Mutating a minibinder against an archaeal glycoside hydrolase family 57 protein

The target is a glycoside hydrolase family 57 N-terminal domain-containing protein from Archaea.

Target sequence: MIYWALLLHAYQPPTQLPGVVRKIVNESYRPLITLYREMPEAKVTWNICGSLTDILYDFGFTDILEGLEDLARNGQIEFTGSAKYHPILPLIPEGEIKRQIELNIKTNKNFFGDAFKPLGFFLPELAYGKRVVKPIAETGALDLRGSPAG

Starting binder: GSAADLEPLVARLRDGREIEAGRARNPRDVEVRVRDVDGDEVILITVTLTPDSPETVRSILEAERAALARGFKQRPASRALVRQ

The two are predicted to dock like this:
């Protein structure tokens, strides 16, 4: 049997203009939350960098944060792990990779509580290098233990 | 362990040939066929949300409705990301 999985990647640079953030909220994030509320059988994986979570709160889009949390708690959304500021992970020092992951966890747990329990990790720009593996495994906030069972 | 699970997904995406064989509805979208932790074949679709992409929302709605109409089963992407 063939299955399908949808992953939505949400990132805006921390310096993004409020008008641009408002536009993507109105054109993407809010309509998507509405879509999944109207389609209980539909599920999605949502990658949101912690810096965007901060931006959404700071600009007053708490309805988006509440919507994502509600959908995660009802099982329609799962969050991924990532780095807080969307760096290209293989290009930065290992200690900075680990720190970026820990910051992301801290931020997203602060806003989503125990609804933020990622089981997978999304690489910014899908950029891989062997150097990223150890810091991802060592953070402990991502449950990667299911991987070797396959 | 976790290194091995991430590497196959990233290698397939970097190779590009599997993605180019799939149907991409948007140049920012990535489609790849992977085997998840249960050994099932999964079509993984990654969509980057952008400020000027109202068409992206419509495409997602169409995909969700088409999958339901065809009886396709969704899986969490984490199972594919973990078992690459």
């Amino acid at each position: 049997m063939i299955y399908w999985a949808l992953l939505l990647h949400a990132y805006q640079p921390p310096t993004q203009l409020p008008g641009v953030v408002r536009k993507i909220v109105n054109e993407s994030y809010r309509p998507l939350i509405t879509l999944y509320r109207e389609m209980p059988e539909a599920k999605v994986t949502w990658n949101i960098c912690g810096s965007l979570t901060d931006i959404l709160y700071d600009f007053g889009f708490t309805d988006i944060l509440e919507g994502l949390e509600d959908l995660a708690r009802n099982g329609q959304i799962e969050f991924t792990g990532s780095a807080k500021y969307h760096p290209i992970l293989p290009l930065i020092p290992e200690g900075e990779i680990k720190r970026q992951i820990e910051l992301n966890i801290k931020t997203n747990k602060n806003f989503f509580g125990d609804a933020f329990k990622p089981l997978g990790f999304f690489l910014p720009e899908l950029a891989y290098g062997k150097r990223v593996v150890k810091p991802i495994a060592e953070t402990g906030a991502l449950d990667l233990r299911g991987s070797p069972a396959g | 362990g976790s290194a091995a699970d991430l590497e196959p997904l990233v290698a397939r995406l970097r190779d590009g040939r599997e993605i180019e064989a799939g149907r991409a509805r948007n140049p920012r979208d990535v489609e790849v066929r992977v085997r998840d932790v249960d050994g099932d074949e999964v079509i993984l679709i990654t969509v980057t949300l952008t400020p000027d992409s109202p068409e992206t929302v419509r495409s997602i709605l169409e995909a969700e409705r088409a999958a339901l109409a065809r009886g396709f089963k969704q899986r969490p992407a984490s199972r594919a990301l973990v078992r690459q």

All structures and binding changes here are computed predictions, not laboratory observations.

Is Leu49Tyr, in a binder loop, predicted to strengthen or weaken binding?

Result: Neither; predicted binding stays about the same, and Leu49 is retained. Leucine nestles against target Leu8, Tyr29, Leu32 and Trp46. With the larger tyrosine, the binder shifts and the side chain rests on target Leu6 and Leu8. Backbone bonding to target His9 survives, and new contacts may offset those lost.

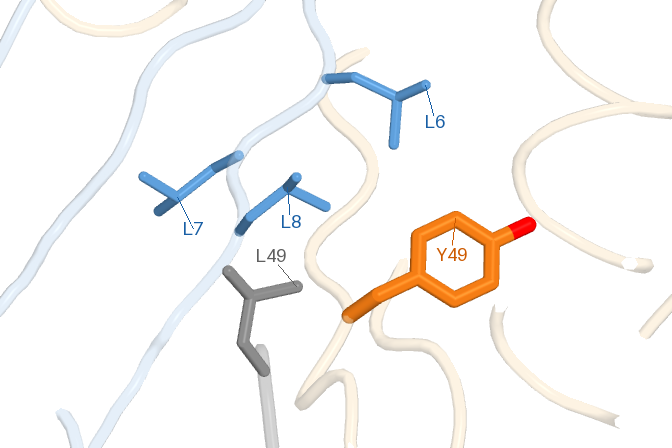
Leu49Tyr beside target Leu6, Leu7 and Leu8, with the old side chain gray, the new one orange and target residues blue. The close-ups each come from a single predicted structure, whose polar contacts are dashed; some don't hold up in repeat predictions, and the text doesn't count them.

Would you expect Val10Phe, in the binder's first strand, to loosen its hold on the target?

Result: No, the predicted hold tightens, and this variant becomes the running best. Neither residue makes a lasting target contact, so the interface does not explain the gain.

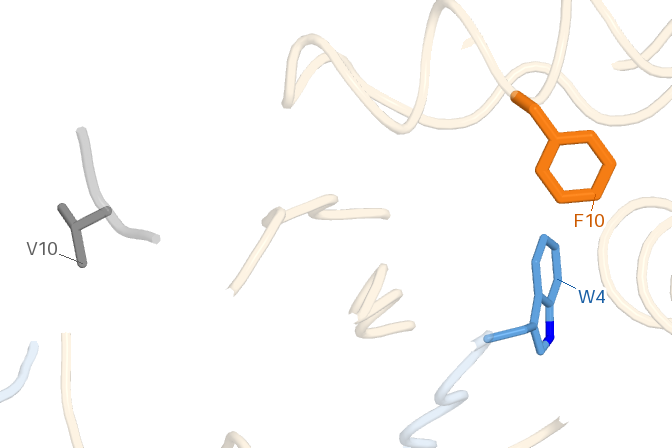
Val10Phe, shown with target Trp4.

How does Gln74Glu, in a binder loop, alter the interaction?

Result: The modelled interaction is diminished, so Gln74 stays. Glutamine lies against target Trp4 and Lys43 and hydrogen-bonds to the Lys43 backbone. Glutamate keeps these contacts and adds a hydrogen bond to Trp4, but the binder shifts and its Ile60 leaves target Leu6. Partly burying a charge may cost more than the new bond repays.

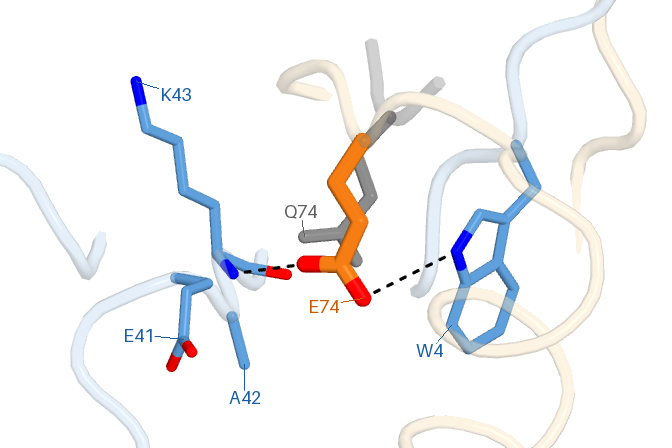
Gln74Glu among target Trp4, Glu41, Ala42 and Lys43.

Do Thr48Asn in the binder's fourth strand, Pro54Thr in its helix and Gln74Trp together strengthen or weaken binding?

Result: They are predicted to strengthen it, and all three enter the running best. Asn48 only grazes target His9, which threonine rested against. Pro54 hardly reached target Glu27, whereas Thr54 settles against target Pro31 and Leu32. Trp74 gives up glutamine's backbone hydrogen bond and Trp4 contact but still lies on target Lys43, whose long carbon chain can suit an aromatic ring. No single mutation can be credited from this variant.

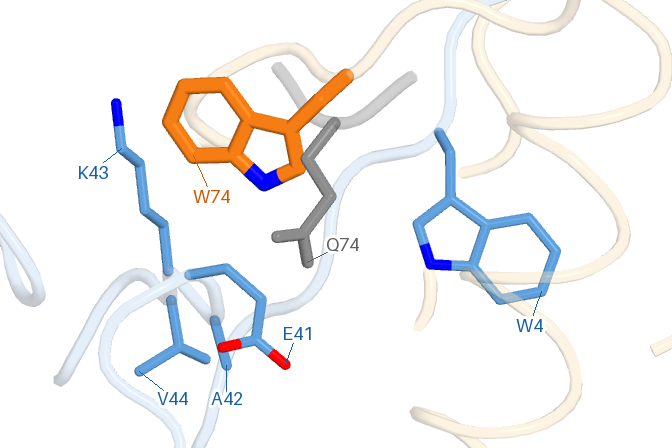
Gln74Trp with target Trp4, Glu41, Ala42, Lys43 and Val44.

Would you expect Trp74Glu, at the same loop position, to loosen the hold?

Result: Yes, the predicted hold loosens greatly, and Trp74 is kept. Glutamate only brushes target Lys43, and neighboring binder Lys73 loses its backbone bond to target Ile2. Glutamate has now fared worse than both glutamine and tryptophan, suggesting that a negative charge is unwelcome despite the nearby lysine.

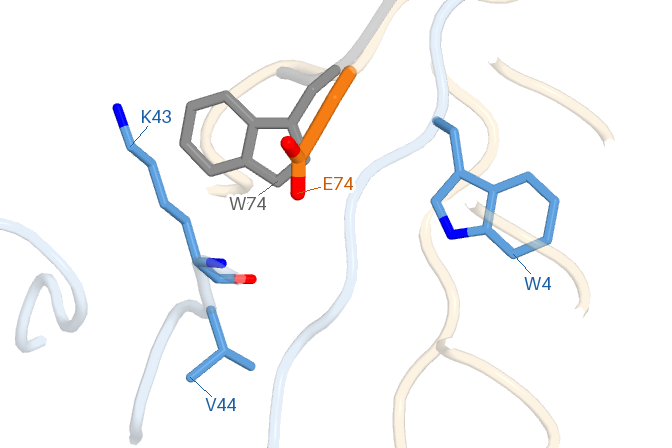
Trp74Glu near target Trp4, Lys43 and Val44.

What does Ala67Thr, in the binder's helix, do to the interaction?

Result: The computed interaction is diminished, so Ala67 remains. Both residues touch target Trp4, while elsewhere binder Arg33 loses target Leu126. Threonine branches close to the backbone and suits helices less well than alanine, so it may fit awkwardly against the ring.

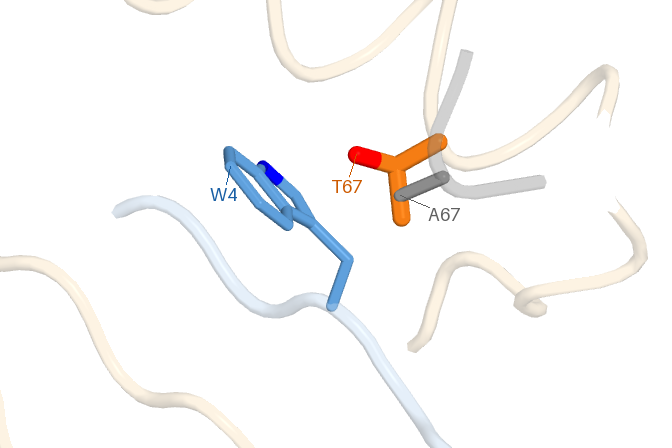
Ala67Thr beside target Trp4.

Is Val42Ala, in the binder's fourth strand, predicted to strengthen or weaken binding?

Result: Neither; predicted binding is about the same, and the running best stands. Valine leans on target Tyr3, which alanine scarcely reaches. Binder Asp40 picks up contacts with target Met1, so the lost packing may be either minor or compensated.

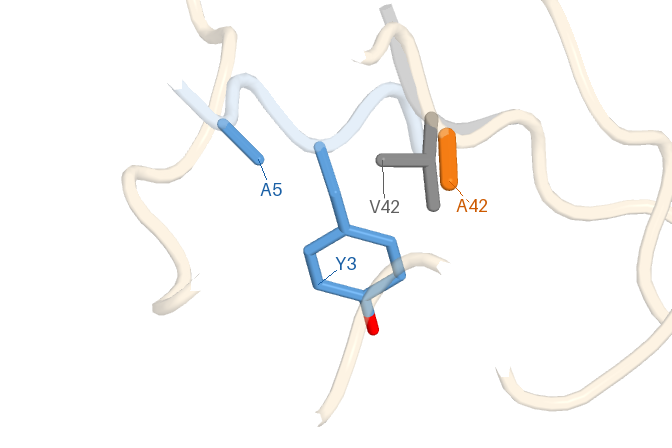
Val42Ala with target Tyr3 and Ala5.

Would you expect Asp52Gln, at the start of the binder's helix, to loosen the hold?

Result: No, the predicted hold is essentially unchanged, and Asp52 stays. Aspartate sits near the similarly negative target Glu27, while neutral glutamine makes only glancing contact. Removing the repulsion brings no clear benefit, perhaps because water already screens it.

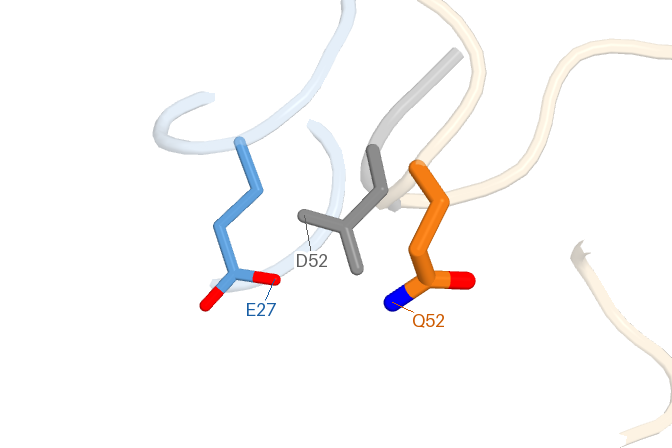
Asp52Gln beside target Glu27.

How does Arg83Gly, in the binder's tail, alter the interaction?

Result: The modelled interaction is about the same, so Arg83 is retained. Arginine lies against target Arg145, another positive residue, whereas glycine has no persistent contact. Lost packing and relieved repulsion may cancel.

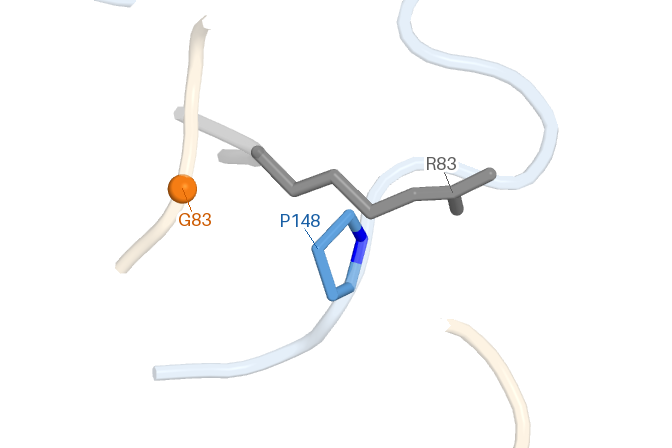
Arg83Gly, shown with target Pro148.

Does Pro51Thr, in the loop before the binder's helix, strengthen or weaken binding?

Result: It is predicted to weaken it greatly, and Pro51 stays. Proline fits against Lys23, Ile24 and Glu27 on a target helix, while threonine merely skims Ile24. The rigid ring probably both supplies a nonpolar surface and holds the loop in shape.

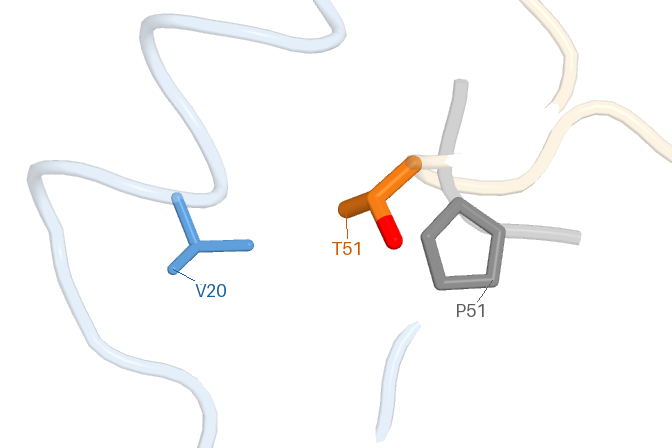
Pro51Thr, shown with target Val20.

Would you expect Leu6Ala, in a loop near the binder's N-terminus, to loosen the hold?

Result: No, the predicted hold tightens greatly, making this the running best. Neither residue has a stable target contact. Elsewhere, binder Leu13 now meets target Ile2, and binder Asp40 touches target Met1 and hydrogen-bonds to its backbone. The effect is presumably indirect, and the Asp40 contacts are an incomplete explanation, since they also appeared with Val42Ala.

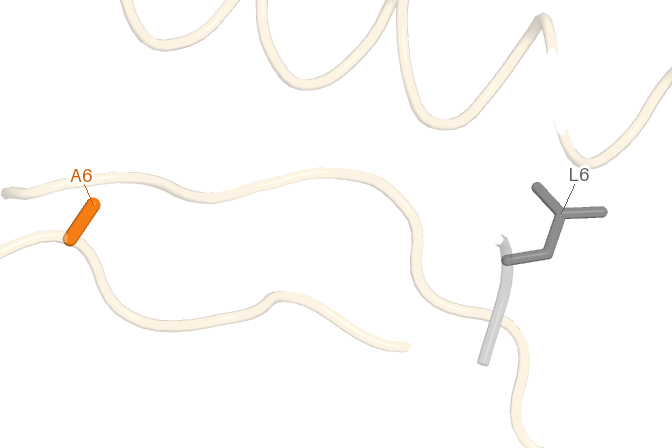
Leu6Ala, with no target residue near enough to be drawn.

How do Leu13Gln and Ile43Thr, in binder strands, together with Thr50Arg in a loop, alter the interaction?

Result: The computed interaction is greatly diminished, and none is kept. Leu13 and Ile43 both cover target Ile2, and their polar replacements lose that contact, although Thr43 keeps its backbone bonds to target Tyr3 and Ala5. Arg50 loses the backbone hydrogen bond that Thr50 makes to target Ser28. Uncovering a hydrophobic side chain is a plausible cost, but the three effects cannot be separated.

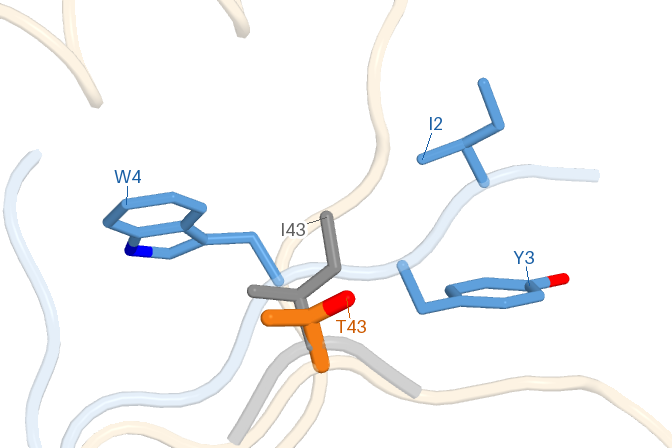
Ile43Thr with target Ile2, Tyr3 and Trp4.

Is Val47Leu, in the binder's fourth strand, predicted to strengthen or weaken binding?

Result: It is predicted to weaken it greatly, so Val47 remains. Both residues bond to the backbone of target Leu7 and His9 and touch target Leu8, but distant contacts with target Met1 and Ile2 disappear. The local contacts do not explain the drop; leucine's extra length and weaker preference for strands may unsettle the pairing.

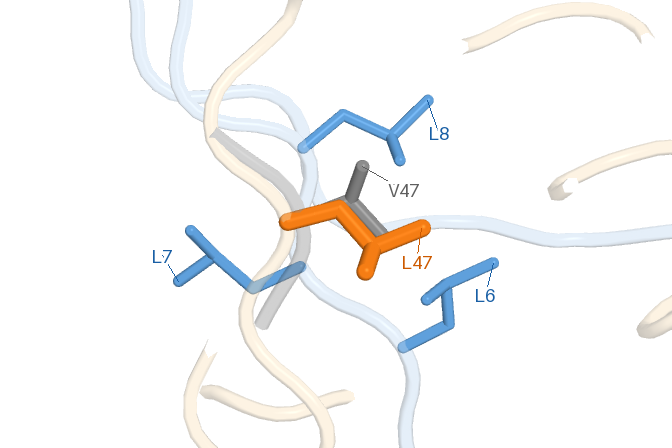
Val47Leu alongside target Leu6, Leu7 and Leu8.

Would you expect Thr54Asn, in the binder's helix, to loosen the hold?

Result: No, the predicted hold hardly changes, and Thr54 is retained. Both side chains rest on target Pro31, though binder Leu61 loses target Met39 and Ala42. This position seems to accept either small polar residue.

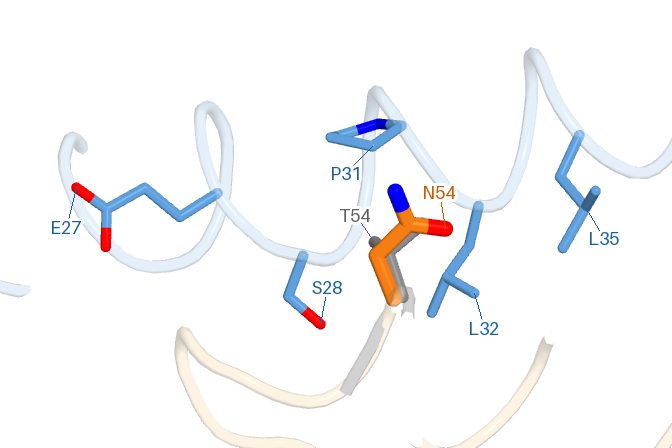
Thr54Asn near target Glu27, Ser28, Pro31, Leu32 and Leu35.

What do Ile45Met in the binder's fourth strand, Glu64Thr in its helix and Arg79Tyr in its tail do to the interaction?

Result: The modelled interaction is greatly diminished, and the running best stands. Met45 keeps the backbone pairing and target Leu6 but loses isoleucine's contact with target Trp4. Thr64 still touches Trp4 but lacks glutamate's hydrogen bond to it. Neither residue at 79 engages the target consistently. The binder also shifts. A poorer fit around Trp4 may be responsible, though no mutation is isolated.

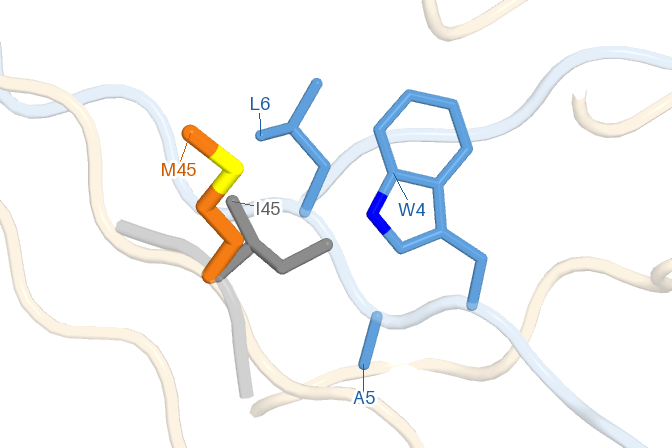
Ile45Met with target Trp4, Ala5 and Leu6.

Do the binder strand mutations Ala21Leu, Glu41Ile and Leu44His together strengthen or weaken binding?

Result: Neither; predicted binding stays about the same, and none is carried forward. Leu21 reaches target Trp4 more fully than alanine, and Ile41 adds contact with target Ile2 while preserving the backbone bonds. However, His44 largely loses leucine's contact with target Ala5, and binder Leu13 leaves target Ile2. Gains and losses may balance.

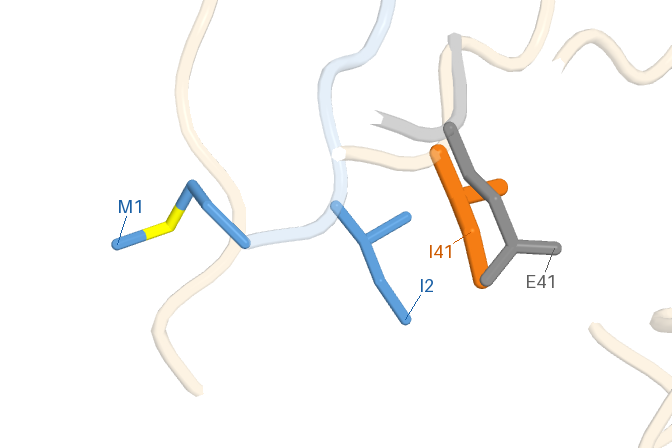
Glu41Ile beside target Met1 and Ile2.

Would you expect Asn48Thr, which restores the binder's original strand residue, to loosen the hold?

Result: No, the predicted hold is about the same, and Asn48 stays. Either residue only grazes target His9. This suggests that the earlier three-mutation gain owes more to Pro54Thr, Gln74Trp or both.

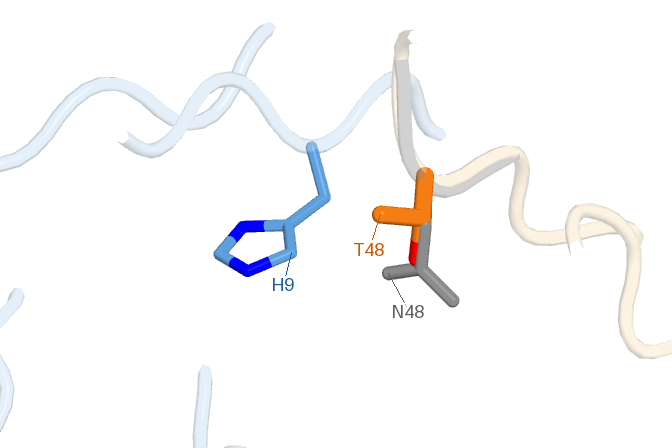
Asn48Thr beside target His9.

The best design overall carries Leu6Ala, Val10Phe, Thr48Asn, Pro54Thr and Gln74Trp. It is predicted to bind far better than the start, with a confidently modelled interface.

Final binder: GSAADAEPLFARLRDGREIEAGRARNPRDVEVRVRDVDGDEVILITVNLTPDSTETVRSILEAERAALARGFKWRPASRALVRQ

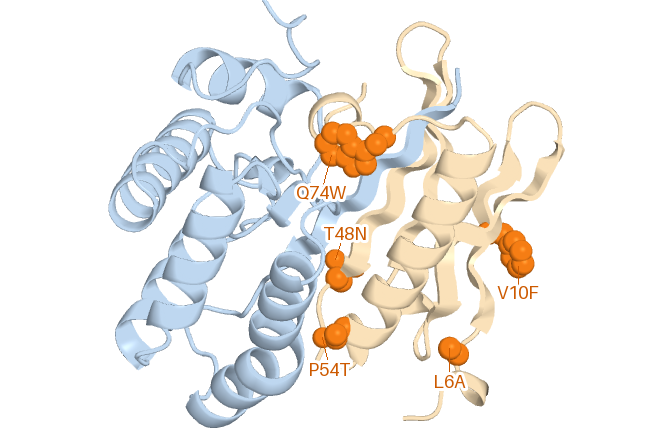
The final complex, with the target pale blue, the binder pale orange and side chains that differ from the start as orange spheres.

The predictions favor a binder that pairs backbone to backbone with the target's Met1 to His9 stretch, through binder positions 41, 43, 45 and 47, while binder Lys73 and Arg75 bond to the backbone of target Ile2 and Trp4. They favor valine over leucine at 47. Isoleucine at 43 and 45, Leu13 covering target Ile2 and Glu64 bonding to target Trp4 also appear worth keeping, although these were changed only in groups.

Around that strand, the favored binder has a rigid proline at 51 against the target helix, a small alanine at 67 against target Trp4, and an uncharged residue at 74, here tryptophan, on target Lys43. Binder Leu49, Val57, Ile60 and Leu61 supply hydrophobic packing, while positions 42, 48, 49, 52, 54 and 83 tolerate the replacements tried. Alanine at 6 and phenylalanine at 10 improve predicted binding without steady target contact. The predictions argue against glutamate at 74, threonine at 51 or 67 and leucine at 47 and, less certainly, against polar residues facing target Ile2.